# Minibinder design against a maltose/galactoside acetyltransferase domain-containing protein

Bacterial target: MLRTLLLYLIYWKEKFRLYKQVSFNGFTVVYAFRKSRICWGRNIVINSHSLSNLAGMHQRTILVARDGGKIRLGDNVSVSGTTIYALESVEIGDNTQIGVNTIIMDNDFHPLNITARRMNDRNAIRRKPVRIGNDCFIGMNVIICKGTVLGDRCIVGAGSVVCGVYPDDSVIIGNPAIRKR

Starting binder, 71 residues: DDDLDFDDDDEELVERVIDKELTAEQQTALESALENGDDVDDILDSFGDTPDIRKLKKIVRKVGKIARKFR

Computed backbone of the complex, before any changes:
């Protein structure tokens, strides 16, 4: 388990290293476990302080890569109070904006099999890459499930639970989310 | 020197020292100071002086200077 003090130290290390590429507005959890990595484009905005985005942000942004997983944020990406937890791969394309309190995971966090879950068998955690294309708008309070692929210029309505593969220019709404156009 | 020399081995050291050598009060004081960009030196001066503690102090002082810069 990661200690809060360590997360503060890592945050300031990353903020200093990335100050020309990334604007961190408030303490952000940024952690890549051994063999994992987080890759950053340029002109990125990360909102974590509750008033850094006035759309009703409830939590700081959390970016965690584990089990060799990777997170890649393209150029001009913005996120606010967003959780990205990657065990395989989460890619966010250039110019994509992610609304407040959205959660993106390329995995189930725990095994679905009862015995594996009781044993804390991390190898049994199902995982499938998530890719969100360029110029997308992801609304607030969205959940992006493992294996989701959004093409370029997609719009995801607020409150949606998105699982699946959607072509460029899709409008995706609901729980379960369906393509409206 | 503006570079932070803080790698995976330093992370393991920091985690160990936090778990084994710092009180909850000491941890909370540092967290608050780092969050606010406050000076950490007085807090750190109250810590012990084992080799591991000295390494932690060095890392935290560098981070504290950075935090004050962005305050």
């Amino acid at each position: 388990m990661l200690r809060t003090l360590l997360l503060y130290l890592i945050y300031w290390k990353e903020k200093f290293r990335l100050y020309k590429q990334v604007s961190f507005n408030g303490f952000t959890v940024v952690y890549a476990f051994r063999k994992s990595r987080i890759c950053w484009g340029r002109n990125i905005v990360i909102n974590s302080h509750s008033l850094s985005n006035l759309a009703g942000m409830h939590q700081r942004t959390i970016l965690v890569a584990r089990d060799g997983g990777k997170i890649r944020l393209g150029d001009n990406v913005s996120v606010s109070g967003t959780t990205i937890y990657a065990l395989e791969s989460v890619e966010i394309g250039d110019n994509t904006q992610i609304g407040v309190n959205t959660i993106i995971m390329d995995n189930d966090f725990h095994p679905l099999n009862i015995t594996a879950r009781r044993m804390n068998d991390r190898n049994a955690i199902r995982r499938k890459p998530v890719r969100i294309g360029n110029d997308c708008f992801i609304g607030m309070n969205v959940i992006i499930c493992k294996g989701t692929v959004l093409g370029d210029r997609c719009i995801v309505g607020a409150g949606s639970v998105v699982c699946g593969v959607y072509p460029d220019d899709s409008v995706i709404i609901g729980n379960p989310a369906i393509r409206k156009r | 020197d503006d570079d932070l020399d803080f790698d995976d081995d330093d992370e393991e050291l920091v985690e160990r020292v936090i778990d084994k050598e710092l009180t909850a009060e000491q941890q909370t004081a540092l967290e608050s100071a780092l969050e606010n960009g406050d000076d950490v030196d007085d807090i750190l001066d109250s810590f012990g002086d084992t080799p591991d503690i000295r390494k932690l102090k060095k890392i935290v002082r560098k981070v504290g200077k950075i935090a004050r810069k962005f305050r």

The site was the target's N-terminal helix, where Leu5, Leu6, Tyr8, Leu9, Ile10, Trp12 and Phe16 offered a hydrophobic surface, with Arg3, Lys13, Lys15, Tyr31 and Arg34 nearby. The binder met it with its N-terminal loop and helices 1, 2 and 4. All structures and changes in binding were computed, and none was confirmed by measurement. Each round mutated the parent sequence, the best design up to that point, and was compared with it.

## Round 1: I18P + F70M

Binding was evaluated for I18P + F70M, which was predicted to hurt it badly. No reliable complex emerged. Binder Ile18 had rested against target Arg3, Leu5 and Leu6, and binder Phe70 against target Trp12, Lys15, Phe16 and Tyr19. Proline lacks the backbone NH a helix needs, so it may have distorted helix 1.

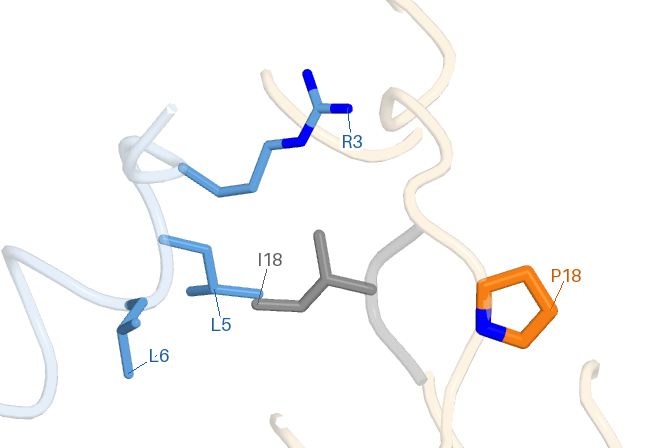
I18P is overlaid on the parent's pose, with the old side chain gray, the new one orange and target Arg3, Leu5 and Leu6 blue. Dashes in these pictures mark polar contacts in a single prediction; the text counts only contacts that most of the models share.

## Round 2: E11I + I66Y

Next came E11I + I66Y, which weakened predicted binding. In helix 1, Glu11 had touched target Ile10, formed a salt bridge with Lys13 and hydrogen-bonded to Tyr31. Isoleucine cannot make such polar bonds and met only target Leu6, a plausible cost. Binder Tyr66 still lay against target Phe16.

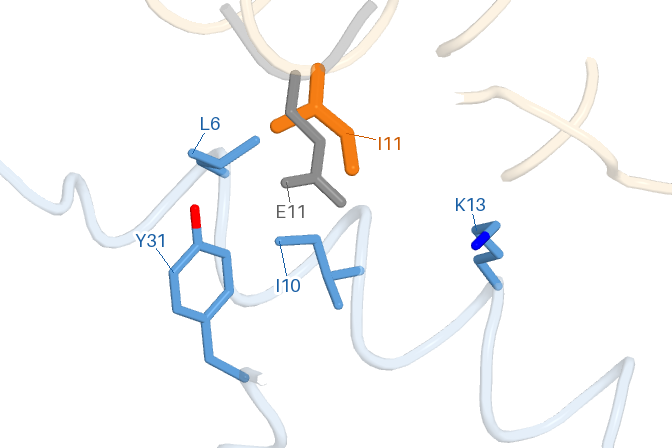
E11I is shown with target Leu6, Ile10, Lys13 and Tyr31.

## Round 3: E15D + I18Y + D19E

E15D + I18Y + D19E left a much weaker predicted binder, with no dependable pose. All three helix 1 positions had contacted target Arg3. The acid swaps kept their charge but changed their reach, while tyrosine may have been too bulky beside target Leu5 and Leu6.

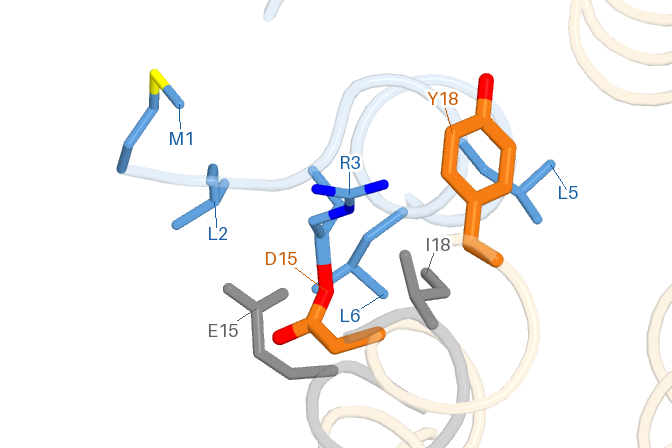
I18Y and E15D are shown with target Met1, Leu2, Arg3, Leu5 and Leu6.

## Round 4: D10E + F70L

When evaluated, D10E + F70L reduced predicted binding. Binder position 10 made no lasting contact with either acid. In helix 4, Leu70 kept target Trp12, Lys15 and Phe16 but no longer reached Tyr19. Binder Glu11 also lost its salt bridge to target Lys13, and binder Ile18 its contact with target Leu6, so the cost was hard to assign.

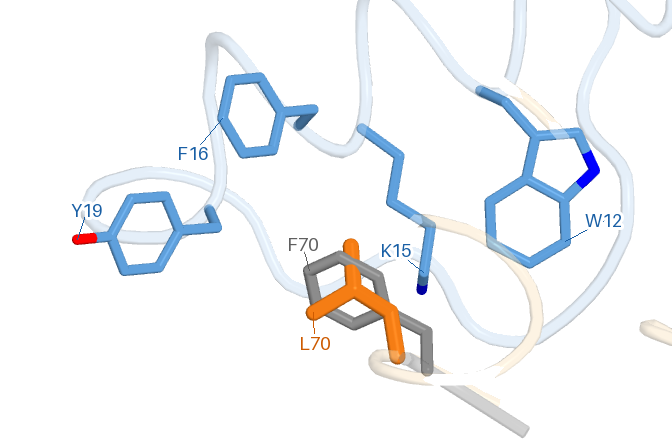
F70L is shown with target Trp12, Lys15, Phe16 and Tyr19.

## Round 5: D2Q + E31A + I66L

The next variant, D2Q + E31A + I66L, sharply weakened predicted binding. In helix 2, Glu31 had lain along target Thr4, Leu5 and Tyr8 and hydrogen-bonded to the Leu5 backbone. Alanine kept only Tyr8, probably giving up an anchor at the start of the target helix. Binder Gln2 let go of target Phe16, while binder Leu66 stayed against it.

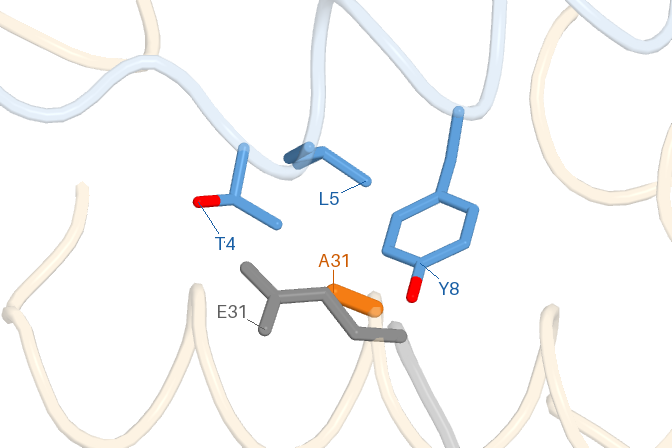
E31A is shown with target Thr4, Leu5 and Tyr8.

## Round 6: D2V + E11L + V63M

D2V + E11L + V63M left a far weaker predicted binder that could not be placed reliably. Binder Asp2 had touched target Phe16, and leucine again removed the polar group at binder position 11. Methionine may also have crowded the spot where binder Val63 met target Leu9 and Trp12.

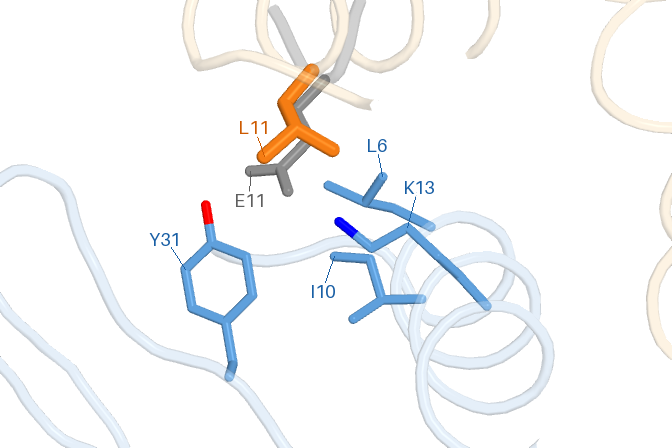
E11L is overlaid on the parent's pose, with target Leu6, Ile10, Lys13 and Tyr31.

## Round 7: F6W + I66V

Binding was evaluated for F6W + I66V, which was predicted to help. In the binder's loop, Trp6 kept target Leu9, Lys13 and a backbone hydrogen bond to Lys13, but lost Ile10. Binder Val66 still met target Phe16. Binder Leu4 gained target Phe16 and binder Glu15 gained target Leu6, so better hydrophobic packing may have outweighed the loss of binder Glu11's salt bridge. This variant became the parent sequence.

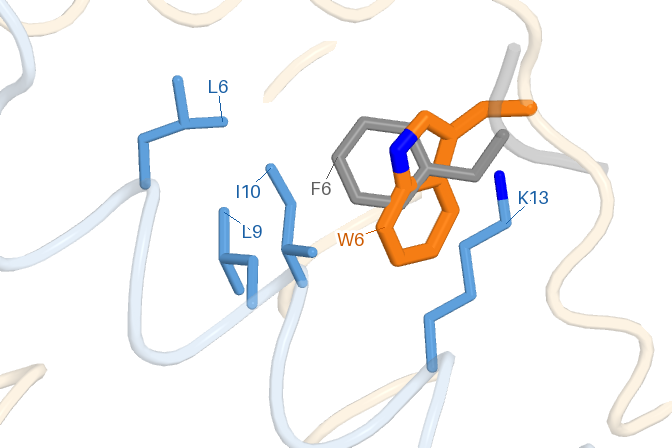
F6W is shown with target Leu6, Leu9, Ile10 and Lys13.

## Round 8: E15D + Q27N + E31Q

Next was E15D + Q27N + E31Q, which hurt predicted binding. Binder Asp15 kept a hydrogen bond to the backbone of target Arg3 but stopped packing against that residue, and binder Asn27 only grazed target Leu5. Binder Gln31 preserved its packing but lost the bond to the target's Leu5 backbone. A carboxylate may suit the exposed NH groups at a helix's start better than an amide does.

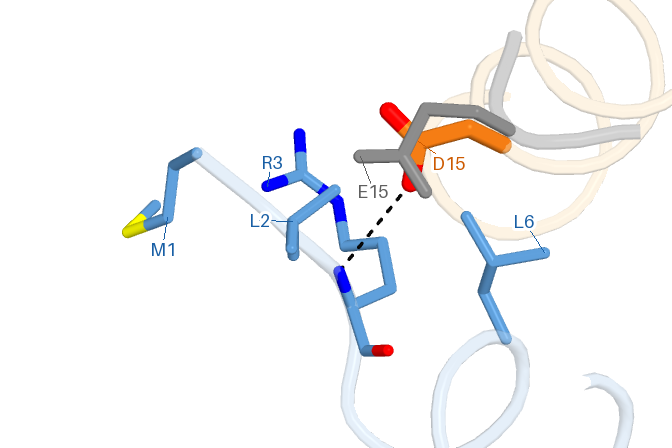
E15D is shown with target Met1, Leu2, Arg3 and Leu6.

## Round 9: W6E + V14M + E15L

W6E + V14M + E15L left a much weaker predicted binder, without a credible pose. Glutamate put a charge where binder Trp6 had covered target Leu9, and Leu15 could not keep the hydrogen bond to target Arg3. Methionine enlarged binder position 14, which had only brushed target Leu6 and Leu9. Any of these could have contributed.

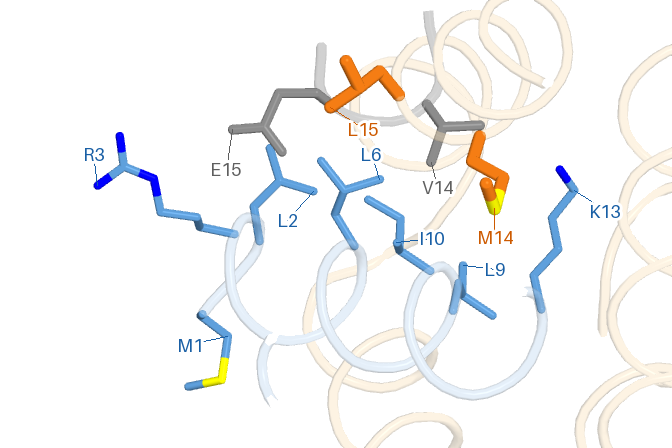
E15L and V14M are shown with target residues including Arg3, Leu6, Leu9 and Ile10.

## Round 10: L34F + F70D

On evaluation, L34F + F70D lowered predicted binding. In helix 2, Phe34 packed against target Leu5, Tyr8 and Leu9, but the position's backbone hydrogen bond with Trp12 disappeared. Binder Asp70 formed a salt bridge with target Lys15 while giving up Phe16 and Tyr19, probably a poor trade on an aromatic patch. Binder Asp8 also lost target Arg34.

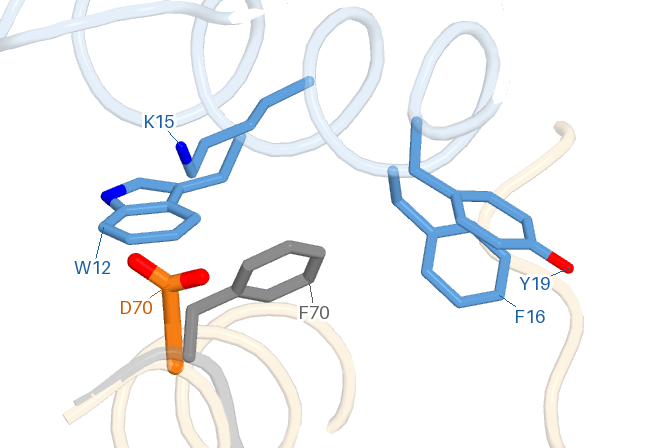
F70D is shown with target Trp12, Lys15, Phe16 and Tyr19.

## Round 11: D19Y + F70M

The next pair, D19Y + F70M, hurt predicted binding. Binder Tyr19 leaned on target Arg3 in place of a salt bridge, and binder Met70 kept target Trp12, Lys15 and Phe16 but missed Tyr19. The contacts did not show which change mattered more.

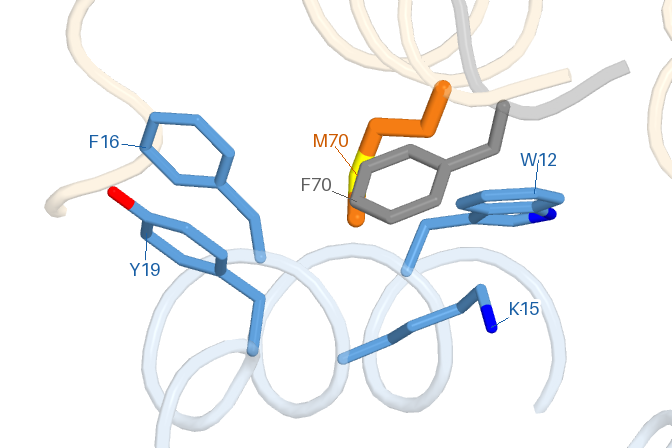
F70M is shown with target Trp12, Lys15, Phe16 and Tyr19.

## Round 12: D8K + A67P

D8K + A67P left a weaker predicted binder. Binder Lys8 hydrogen-bonded to the backbone of target Ala32, but replaced a salt bridge to Arg34 with a like charge. Pro67 lost alanine's contact with target Trp12 and may have bent helix 4, since binder Phe70 also left Trp12 and Lys15.

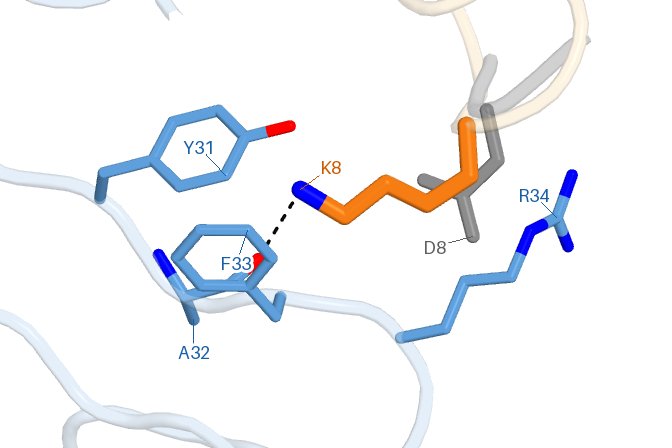
D8K is shown with target Tyr31, Ala32, Phe33 and Arg34.

## Round 13: E35M + A67L

Binding was evaluated for E35M + A67L, which was predicted to hurt it severely. No trustworthy complex formed. Methionine could not replace binder Glu35's hydrogen bond to target Tyr8, and leucine may have been too large where binder Ala67 had sat against target Trp12.

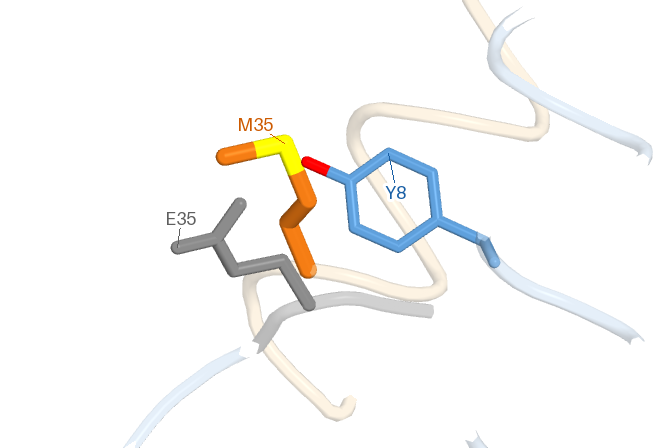
E35M is shown with target Tyr8.

## Round 14: D2V + L4I

Then came D2V + L4I, which weakened predicted binding. Both loop positions kept their contacts, with Val2 grazing target Phe16 and Ile4 meeting target Lys13 and Phe16. However, binder Trp6 lost its backbone hydrogen bond to target Lys13, and binder Asp9 its salt bridge to target Arg34. The β-branched side chains may have shifted the loop.

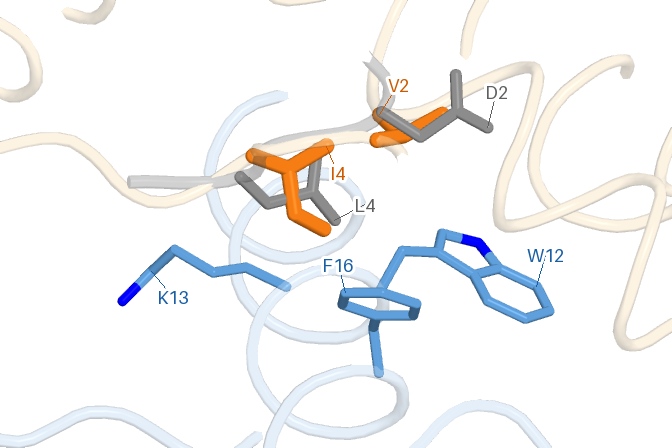
L4I and D2V are shown with target Trp12, Lys13 and Phe16.

## Round 15: G37A + F70L

G37A + F70L left a stronger predicted binder. In the loop after helix 2, Ala37 reached target Trp12, which glycine had not, and binder Leu34 gained target Tyr8 and Leu9. Binder Leu70 again kept target Trp12, Lys15 and Phe16. F70L had also been in the weaker round 4 variant, which suggested a benefit from the added methyl group without isolating it. Both mutations entered the parent sequence.

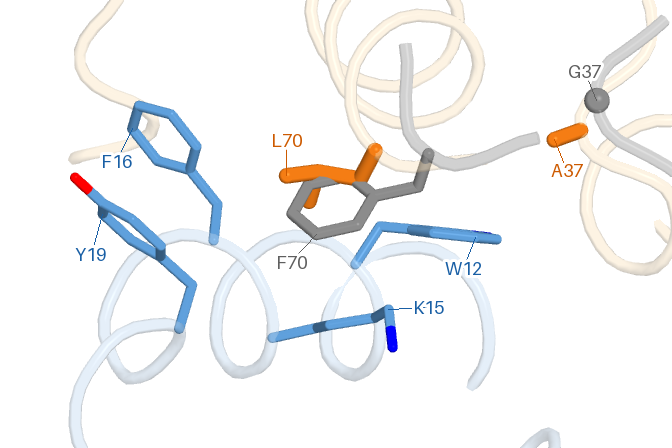
F70L and G37A are shown with target Trp12, Lys15, Phe16 and Tyr19.

## Round 16: W6F + D19A

When evaluated, W6F + D19A neither clearly helped nor hurt predicted binding. Binder Phe6 made the same contacts as tryptophan, suggesting that either ring fitted. Binder Ala19 gave up the salt bridge to target Arg3, but binder Glu11 regained one to target Lys13, perhaps compensating. The parent sequence was kept.

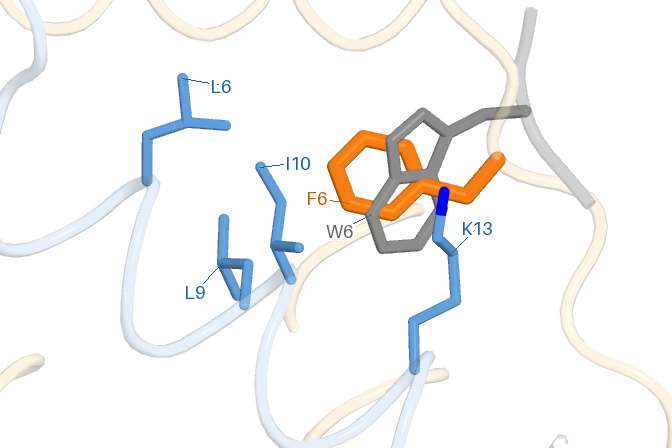
W6F is shown with target Leu6, Leu9, Ile10 and Lys13.

## Round 17: D2S + E11Q + L13F

Next was D2S + E11Q + L13F, which helped predicted binding. Binder Gln11 packed against target Ile10 and Tyr31 and hydrogen-bonded to the Ala32 backbone, as an amide can by donating a hydrogen. Binder Glu15 took over the bond to target Tyr31, and binder Asp8 gained one to the backbone of target Lys35. This network may have outweighed the hydrogen bonds lost by binder Trp6 and Glu35. Binder Ser2 and Phe13 made no stable target contact. All three mutations were carried forward.

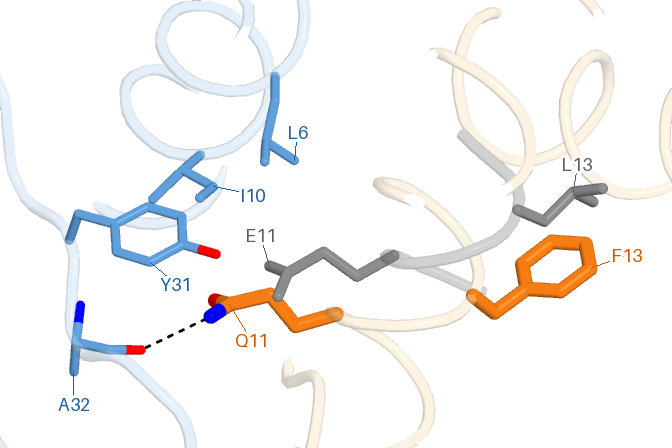
E11Q and L13F are shown with target Leu6, Ile10, Tyr31 and Ala32.

## Round 18: V14L + D19E

V14L + D19E left about an equally good predicted binder. Binder Leu14 still met target Leu6, and binder Glu19 kept the salt bridge to target Arg3. Binder Trp6 regained target Leu9 while binder Glu15 lost its bond to target Tyr31, so gains and losses may have cancelled. The parent sequence stayed.

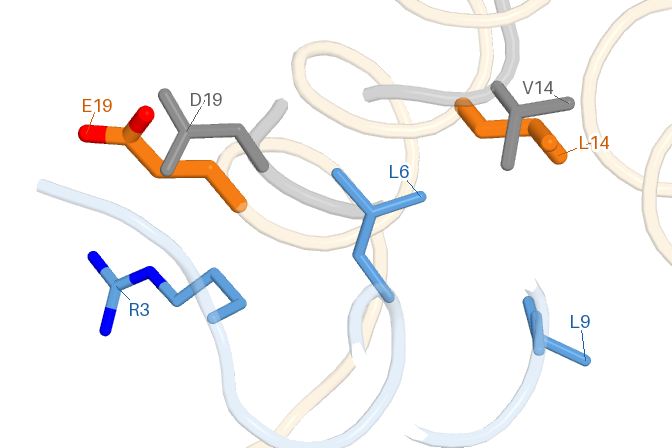
V14L and D19E are shown with target Arg3, Leu6 and Leu9.

## The best design

The round 17 design was the best, with a confidently modelled interface and far better predicted binding than the start. It carried D2S + F6W + E11Q + L13F + G37A + I66V + F70L.

Final sequence: DSDLDWDDDDQEFVERVIDKELTAEQQTALESALENADDVDDILDSFGDTPDIRKLKKIVRKVGKVARKLR

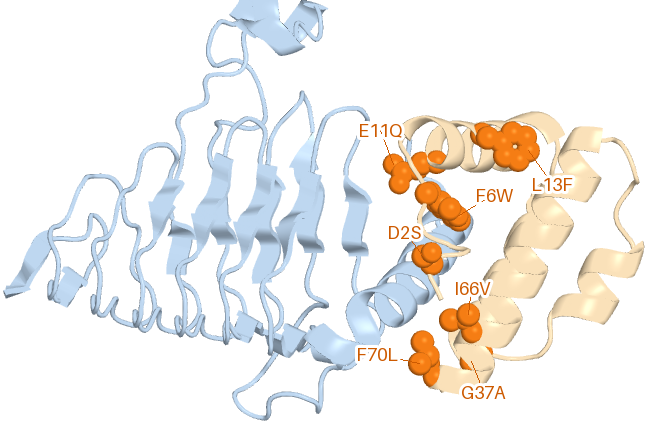
The final complex is shown with the target pale blue, the binder pale orange and the side chains that differ from the start as orange spheres.

## What the target wants

Mutations were always tested in combination, so preferences at single positions are inferences. The predictions favored hydrophobic cover along the target helix. Binder Val14, Ile18 and Leu30 covered target Leu5 and Leu6, binder Leu34, Val60 and Val63 covered target Leu9, and an aromatic ring at binder position 6 lay against target Lys13. Around target Trp12 and Phe16, they favored small binder residues at 37, 66 and 67, with leucine or phenylalanine at 70.

At the edges, the predictions favored polar binder residues: glutamate at 31 for the target's Leu5 backbone, glutamine at 11 and glutamate at 15 near target Tyr31, and acids at 8, 9 and 12 facing target Arg34. Binder position 19 was more tolerant, accepting alanine or either acid.

The predictions argued against proline in the binder's helices, hydrophobic replacements at 11, 15 or 35, added bulk at 18, 63 or 67, acids at 6 or 70, and a positive charge facing target Arg34.